# Antibody swaps against a DUF5615 domain-containing protein

Target, a DUF5615 domain-containing protein: MKFIADENLGIRVPKYLKSLGFDIVAVKEIAQGRLDADILDIANKEQRILITLDKDFGELVFKQKLIHSGVILLRLKDESVENKEKVLLRELKSKKKFENKFTVISDPKKGRITSQ

Starting antibody Fv, numbered sequentially along each chain: VH: QVQLVQSGAEVKKPGSSVKVSCKASGGTLSNDAIGWVRQAPGQGLEWVGSVFLLFDTANYARKFQGRVTITADKSSNIAYMELTSLRFEDTAVYYCARMLSLLFRVDEDGDDDLEDVWGQGTTVTVSS VL: QSALTQPPSASGSPGQSVTISCTGTYNDGVELDDVSWYQQHAGKVPKLMIFEDSERPSGVPDRFSGSKSGNTASLTVSGLQAEDEADYYCSSYNRRDLTLVFGGGTKLTVL

Here is the predicted structure of the unmutated complex.
């Protein structure tokens, strides 16, 4: 699987994942300041799965029906670099397939308090 | 576990409208997609449409465009399907479902929603 | 509405394997995309058995398997048991136009 990280992921998270052998590029290094639709075009040219924090990509996909090669949308309460790295590494090392899908990674629906 | 509980059976006349509700319990719908699927007596499954609550958008099967409105109220955890200009052939059981095929979801702890959740169904009978 | 073709029936004896096919119809790019399979017992709600062509949801036994080759998907039920007698539906989700279509269904009888 090949990935592209949106600007809102910063540089540290994609650099970490790349150091672990993932094929990932950062928009900040190749296309700084581009519109969201242009980022999807860049992703599609290389069949890259977009990783983003920006739910406006959901509007582009579900309302405007723009073509994509996969989107991972992070909706985390803890947006620290450490948490993003932990969550992404776990999911990208899983058996899950992310190509051509829109995937939402979010906090637990009810939290864990009632089960502890 | 999230459960989907639907409103009760309806008997309607041709040309009227029906609004079926689908309430989630044991969780919230705010990041979910809810699909609506119907089944006429002795027939197969037919997709009517879906709503994506996170993105405030709905999609409809072409057959139903112009007659169906699918909405959701995130604060009450209720999704709705309204079908207008009812015809005899609209007689069916109407299901709401959280379907994996519509939106893939994973939580922060790595738990995923690797199962569908289906409501019990709502029988709508259209008769004169 | 049935853009997906399934045989109307299938049968097998306990312990045997049965395969149910699902074929897309070519109509301006209508190909199988994300294929799912649903089981429905009489009077019950549908249950997801396979998603993403071949993945099993939690709690579905591994004797249910899915595959896709070209424009044909298959559900194989091995080690048939009496409780497998049900209607089975394939579905395809088209990611370009965001539409979902079902096959016409297959009634599986366990002899």
């Amino acid at each position: 699987m090949k990935f592209i990280a949106d600007e809102n992921l910063g540089i540290r998270v994609p650099k970490y994942l790349k150091s672990l052998g993932f094929d990932i590029v950062a928009v900040k290094e190749i296309a700084q300041g581009r519109l969201d639709a242009d980022i999807l075009d860049i992703a599609n040219k290389e069949q890259r799965i977009l990783i983003t924090l920006d739910k406006d990509f959901g509007e582009l996909v579900f309302k405007q029906k723009l073509i994509h090669s996969g989107v991972i949308l992070l909706r985390l309460k803890d947006e620290s670099v450490e948490n993003k790295e932990k969550v992404l590494l776990r999911e990208l090392k899983s058996k899950k397939k992310f190509e051509n899908k829109f995937t939402v990674i979010s906090d637990p629906k009810k939290g864990r308090i009632t089960s502890q | 576990q999230v459960q989907l509980v639907q409103s009760g059976a309806e008997v309607k006349k041709p040309g009227s409208s029906v609004k079926v509700s689908c309430k989630a319990s044991g969780g919230t719908l705010s990041n979910d997609a809810i699909g609506w699927v119907r089944q006429a007596p002795g027939q197969g499954l037919e997709w009517v449409g879906s709503v994506f609550l996170l993105f405030d958008t709905a999609n409809y099967a072409r057959k139903f465009q112009g007659r169906v409105t699918i909405t959701a109220d995130k604060s009450s955890n209720i999704a709705y399907m309204e079908l207008t200009s009812l015809r005899f052939e609209d007689t069916a059981v109407y299901y709401c479902a959280r379907m994996l095929s519509l939106l893939f979801r994973v939580d922060e702890d790595g738990d995923d929603d690797l199962e569908d959740v289906w409501g019990q169904g709502t029988t709508v009978t259209v008769s004169s | 509405q049935s853009a997906l073709t399934q045989p109307p029936s299938a049968s097998g004896s306990p312990g045997q394997s049965v395969t149910i096919s699902c074929t897309g119809t070519y109509n301006d790019g209508v190909e199988l995309d994300d294929v799912s399979w649903y089981q429905q017992h009489a009077g019950k709600v549908p249950k997801l058995m396979i998603f993403e062509d071949s993945e099993r949801p939690s709690g579905v036994p591994d004797r249910f398997s899915g595959s896709k080759s070209g424009n044909t998907a298959s559900l194989t039920v091995s080690g048939l048991q009496a409780e497998d007698e049900a209607d089975y539906y394939c579905s395809s989700y088209n990611r370009r136009d965001l539409t979902l279509v079902f096959g016409g269904g297959t009634k599986l009888t366990v002899l």

All structures here are computed, and every effect on binding is a prediction that no experiment has tested.

## Round 1

Status of heavy Leu54→Phe: predicted affinity improves over the starting design. In CDR-H2, the leucine rests against target Arg75. The ring also reaches target Lys55, Leu73 and Val104, and a backbone hydrogen bond forms to Lys55. The pose shifts, pairing the backbone of heavy Leu103 with target Phe102, so the gain may reflect repositioning as much as the ring itself. This becomes the baseline.

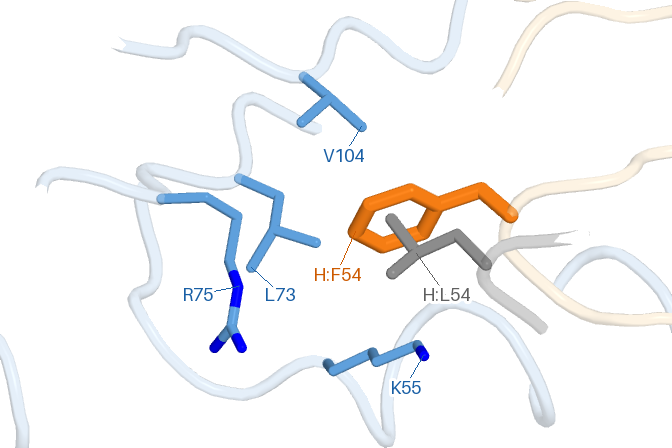
Heavy Leu54→Phe, with the old side chain in gray, the new in orange, and target Lys55, Leu73, Arg75 and Val104 in blue. In every panel, a dashed line is a polar contact in that particular model; only those that persist from model to model count as bonds in the text.

## Round 2

The heavy Val106→Ala/Asp109→Asn/Asp112→Leu plus light Arg95→His variant should bind far less tightly than the baseline, by prediction. In CDR-H3, Ala106 only grazes target Val104, Asn109 lacks the aspartate's salt bridge to target Arg90, and Leu112 finds no lasting partner. Light residue 95 moves from target Asn100 to Lys101 as the pose shifts. No single swap can be blamed, and none is kept.

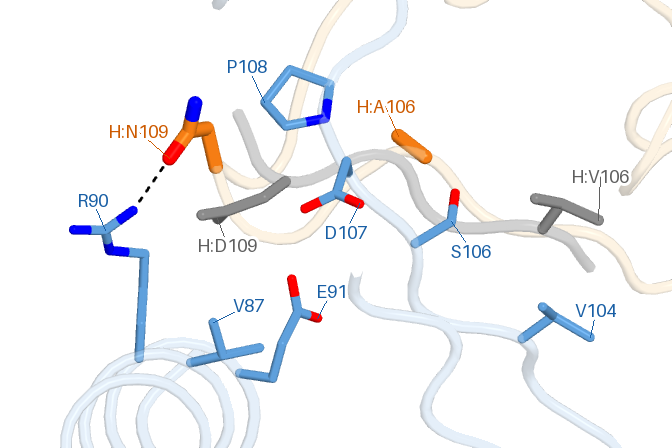
Heavy Val106→Ala/Asp109→Asn with target Arg90, Glu91, Val104 and Pro108.

## Round 3

The heavy Arg105→Lys variant shows much poorer predicted binding. The backbone of this CDR-H3 arginine hydrogen-bonds to target strand residues Phe102 and Val104. With lysine, the antibody adopts a different pose and the position loses touch with the target. Lysine offers the same charge and backbone, so the contacts do not explain the rearrangement. The baseline stands.

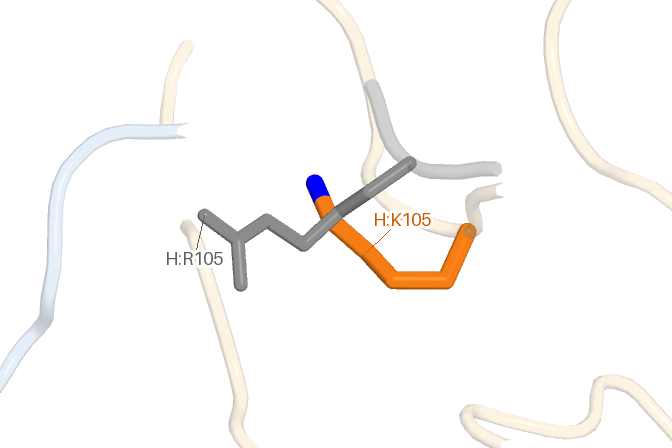
Heavy Arg105→Lys, with the old binder laid onto the new pose and no target residue near enough to draw.

## Round 4

Status of heavy Arg105→Tyr/Glu108→Asp/Asp109→Ser plus light Arg96→Lys: predicted affinity is roughly retained. Heavy Tyr105 preserves the backbone bonds to the target strand and lies against target Lys101 without arginine's like charge. Heavy Asp108 still meets target Lys109, and light Lys96 still meets target Ile67. Heavy Ser109 gives up the salt bridge to target Arg90, suggesting that it is dispensable or compensated here. The baseline stays.

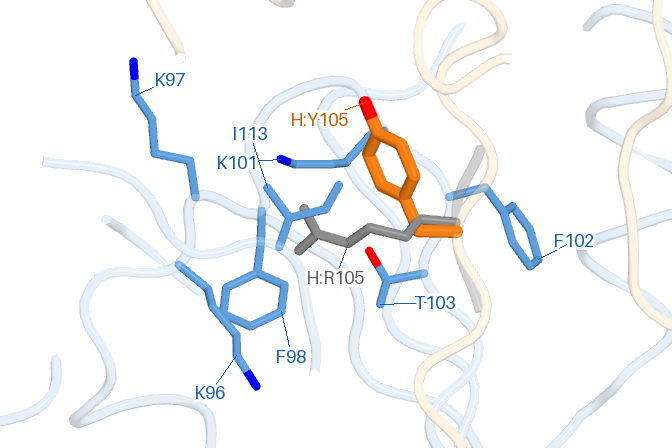
Heavy Arg105→Tyr with target Lys96, Lys101, Phe102 and Thr103.

## Round 5

The heavy Asp107→Ser/Asp109→Phe plus light Glu52→Ile/Arg95→Leu variant is expected to bind far less tightly than the baseline. The replaced acids form salt bridges with target Lys96, Arg90 and Lys101, respectively, while light Arg95 hydrogen-bonds to target Asn100. Removing them together may cost too much polar attraction, but the variant cannot be placed reliably on the target, so its contacts are unknown. It is set aside.

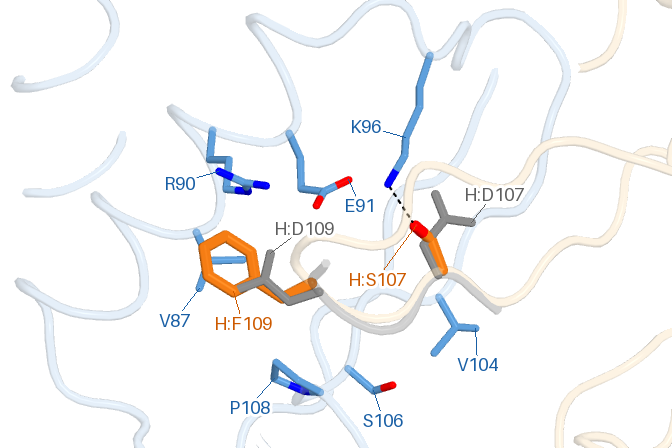
Heavy Asp107→Ser/Asp109→Phe with target Arg90, Glu91, Lys96 and Ser106.

## Round 6

The heavy Phe52→Gln/Asn59→Arg/Phe104→Ser plus light Arg95→His variant shows much poorer modelled binding. Heavy Gln52 and Ser104 surrender aromatic packing against target Phe62, and heavy Arg59 brings positive charge close to target Lys65. Light His95 loses the hydrogen bond to target Asn100, and the pose shifts. Reduced hydrophobic burial is a plausible cause, though no swap is isolated. None carries forward.

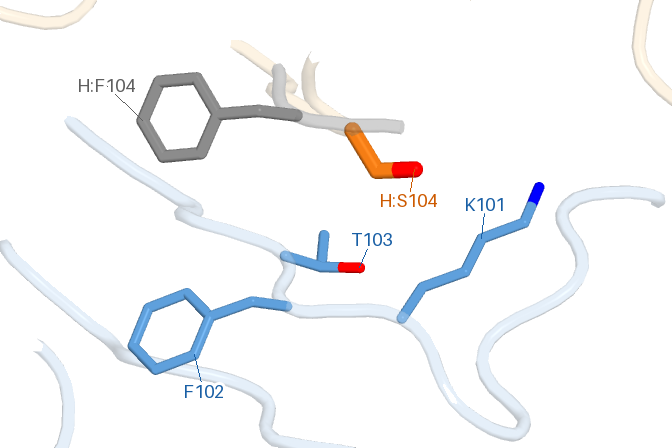
Heavy Phe104→Ser, with the old binder laid onto the new pose, beside target Lys101, Phe102 and Thr103.

## Round 7

Status of heavy Phe55→Leu/Asp112→Leu: predicted affinity falls sharply versus the baseline. The CDR-H2 phenylalanine spans target Lys55, Gly58, Phe62 and Phe102, whereas leucine, in a different pose, retains only Phe102. Heavy residue 112 trades a faint contact with target Lys96 for one with Lys110. Losing the broad ring seems the likelier cause, but the swaps are not tested separately. Both are dropped.

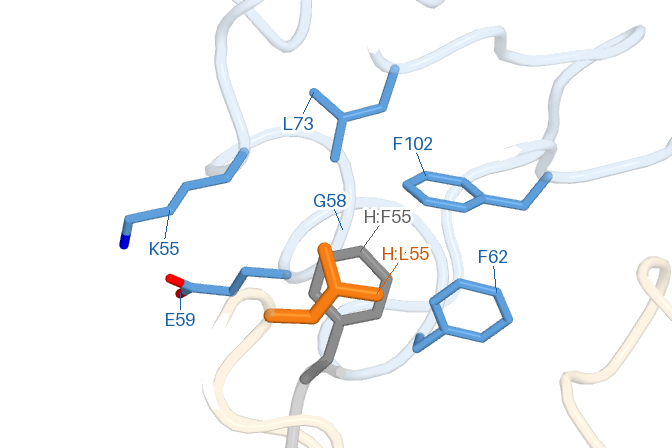
Heavy Phe55→Leu with target Lys55, Gly58, Phe62 and Phe102.

## Round 8

The heavy Phe52→Tyr/Val106→Met/Asp107→Tyr/Asp109→Pro variant is predicted to bind more tightly than the baseline. Heavy Tyr52 and Met106 maintain contact with target Phe62 and Val104, respectively. Heavy Tyr107 keeps its backbone bonds to target Val104 and Ser106 and its packing against Lys96 and Thr103, while heavy Pro109 settles against target Ile105 and Asp107.

Salt bridges to target Lys96 and Arg90 disappear, but so does the aspartates' negative charge near target Glu91. Less repulsion and more nonpolar surface may outweigh the loss. The credit belongs to the whole set, which becomes the baseline.

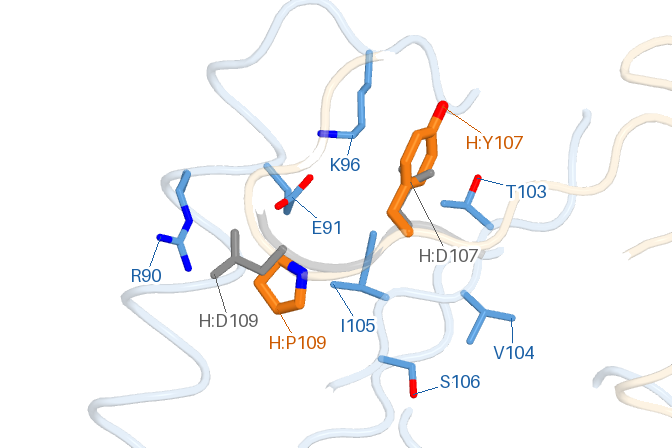
Heavy Asp107→Tyr/Asp109→Pro with target Arg90, Glu91, Lys96 and Ile105.

## Round 9

The heavy Phe54→Leu variant shows essentially unchanged predicted binding. Leucine now matches the ring's contacts with target Lys55, Arg75 and Val104, including the backbone hydrogen bond. The advantage seen in round 1 apparently depends on the surrounding sequence and pose. The baseline keeps phenylalanine.

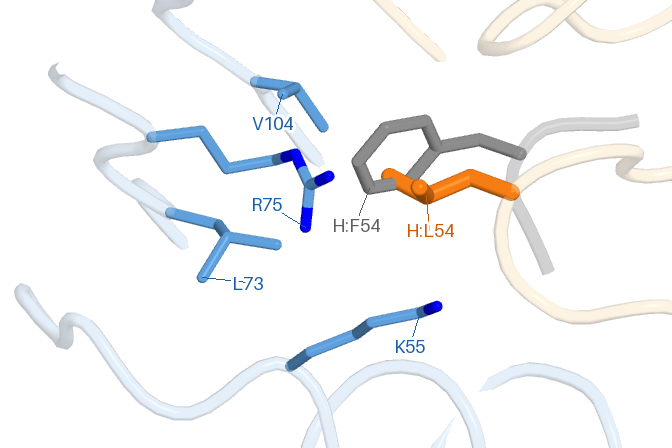
Heavy Phe54→Leu with target Lys55, Leu73, Arg75 and Val104.

## Round 10

Status of light Leu98→Lys: computed affinity stays about level with the baseline. This CDR-L3 position remains against target Lys65 and exchanges target Phe62 for Val61, while heavy Asn59 loses its hydrogen bond to target Lys65. Lysine's long hydrocarbon stem may stand in for leucine. The swap is not adopted.

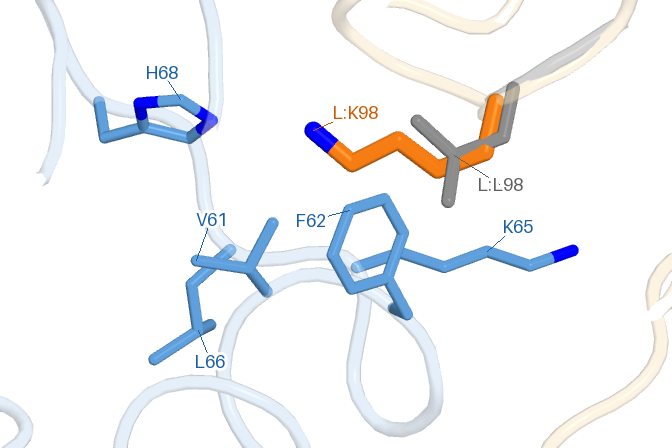
Light Leu98→Lys with target Val61, Phe62 and Lys65.

## Round 11

The heavy Tyr52→Ala/Leu103→Val variant is expected to bind less tightly than the baseline. Alanine no longer reaches target Phe62. The shorter valine in CDR-H3 keeps its backbone bond to target Phe102 but loses packing against target Lys101, which gains a salt bridge from light Asp34. Either truncation could account for the decline, and neither is kept.

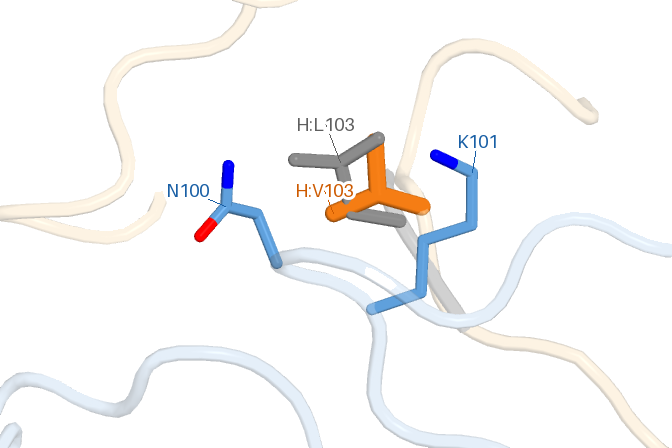
Heavy Leu103→Val with target Asn100 and Lys101.

## Round 12

The heavy Phe54→Trp variant shows about the same modelled binding as the baseline. The larger ring meets the same target residues, Lys55, Arg75 and Val104, while neighboring heavy Phe55 loses contact with target Leu73. The site seems to accommodate extra bulk without rewarding it, and phenylalanine stays.

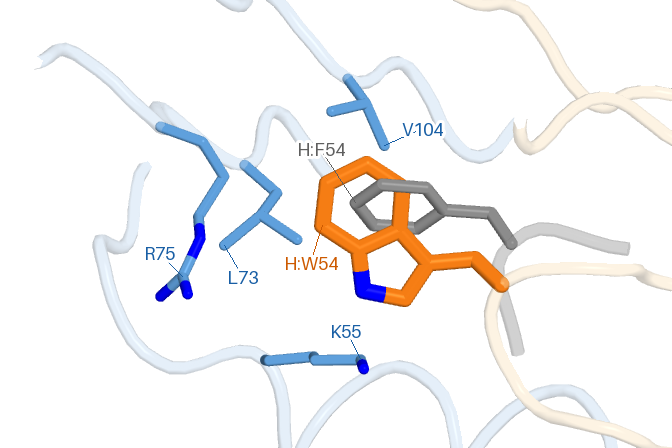
Heavy Phe54→Trp with target Lys55, Leu73, Arg75 and Val104.

## Round 13

Status of heavy Ser30→Met/Leu103→Val: predicted affinity diminishes versus the baseline. Position 30, in CDR-H1, has no persistent target contact before or after. Heavy Val103 retains its contacts with target Lys101 and Phe102, and the lysine's salt bridge passes from light Glu52 to light Asp34. These contacts do not clearly explain the decline. Valine is suspect because it also features in round 11, though it is never tested alone. The baseline holds.

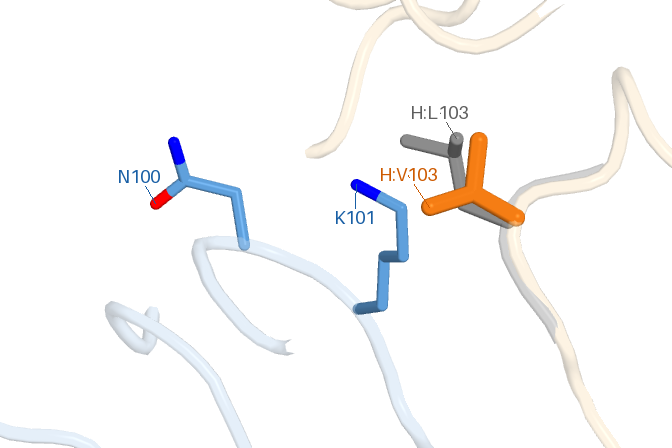
Heavy Leu103→Val beside target Asn100 and Lys101.

## Round 14

The heavy Met106→Val plus light Glu52→Ser variant is predicted to bind more tightly than the baseline. Valine sits against target Val104, as methionine does. In CDR-L2, serine gives up the salt bridge to target Lys101, but light Glu55 takes it over and light Phe51 comes against the lysine. That rearrangement may help, although it cannot be separated from the return to valine, a good strand former. Both swaps are kept.

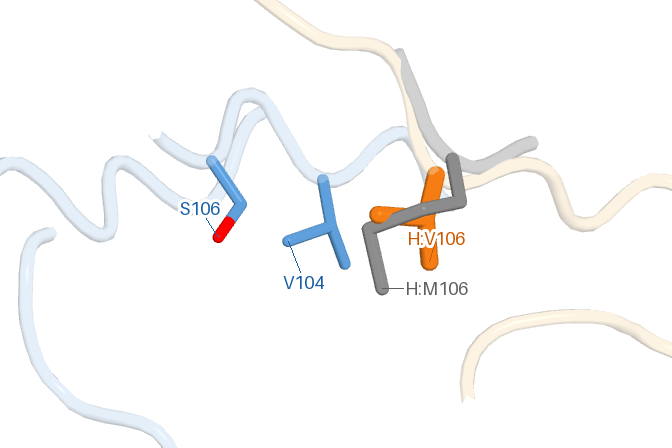
Heavy Met106→Val with target Val104 and Ser106.

## The resulting design

The best design is that of round 14, with predicted binding far better than the start. It carries heavy Phe52→Tyr/Leu54→Phe/Asp107→Tyr/Asp109→Pro and light Glu52→Ser, and its interface is modelled with confidence.

Final sequence: VH: QVQLVQSGAEVKKPGSSVKVSCKASGGTLSNDAIGWVRQAPGQGLEWVGSVYLFFDTANYARKFQGRVTITADKSSNIAYMELTSLRFEDTAVYYCARMLSLLFRVYEPGDDDLEDVWGQGTTVTVSS VL: QSALTQPPSASGSPGQSVTISCTGTYNDGVELDDVSWYQQHAGKVPKLMIFSDSERPSGVPDRFSGSKSGNTASLTVSGLQAEDEADYYCSSYNRRDLTLVFGGGTKLTVL

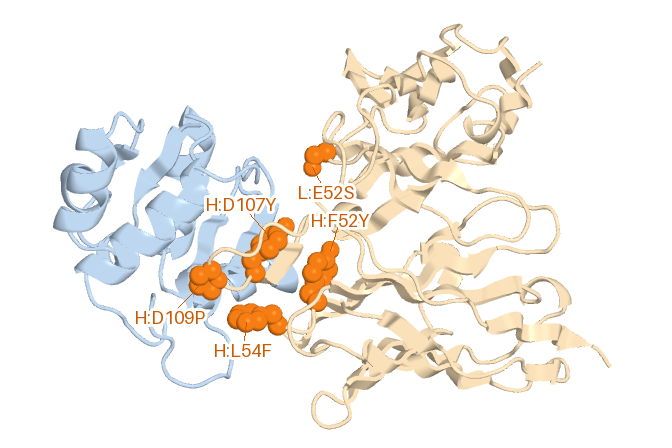
The final complex, with the target in pale blue, the binder in pale orange and side chains that differ from the start as orange spheres.

## What this target wants

The predictions favor a CDR-H3 whose backbone pairs with the target strand, joining heavy 103, 105 and 107 to target Phe102, Val104 and Ser106. The preferred heavy side chains are leucine at 103, arginine or possibly tyrosine at 105, and valine or methionine at 106. Near target Glu91, tyrosine at heavy 107 and proline at 109 are favored as part of a set.

They also favor aromatic rings at heavy 52, 55 and 104 around target Phe62, with a sizeable hydrophobic residue at heavy 54, where leucine, phenylalanine and tryptophan perform alike in the later background. The light chain supplies an acid for target Lys101 and Arg95 for hydrogen bonding to target Asn100.

Changes to avoid are lysine at heavy 105 and, on evidence from combined swaps only, removing the rings around target Phe62, shortening heavy Leu103 or Val106, placing leucine at heavy 112, or replacing light Arg95. Individual salt bridges appear more negotiable than the backbone pairing and aromatic packing.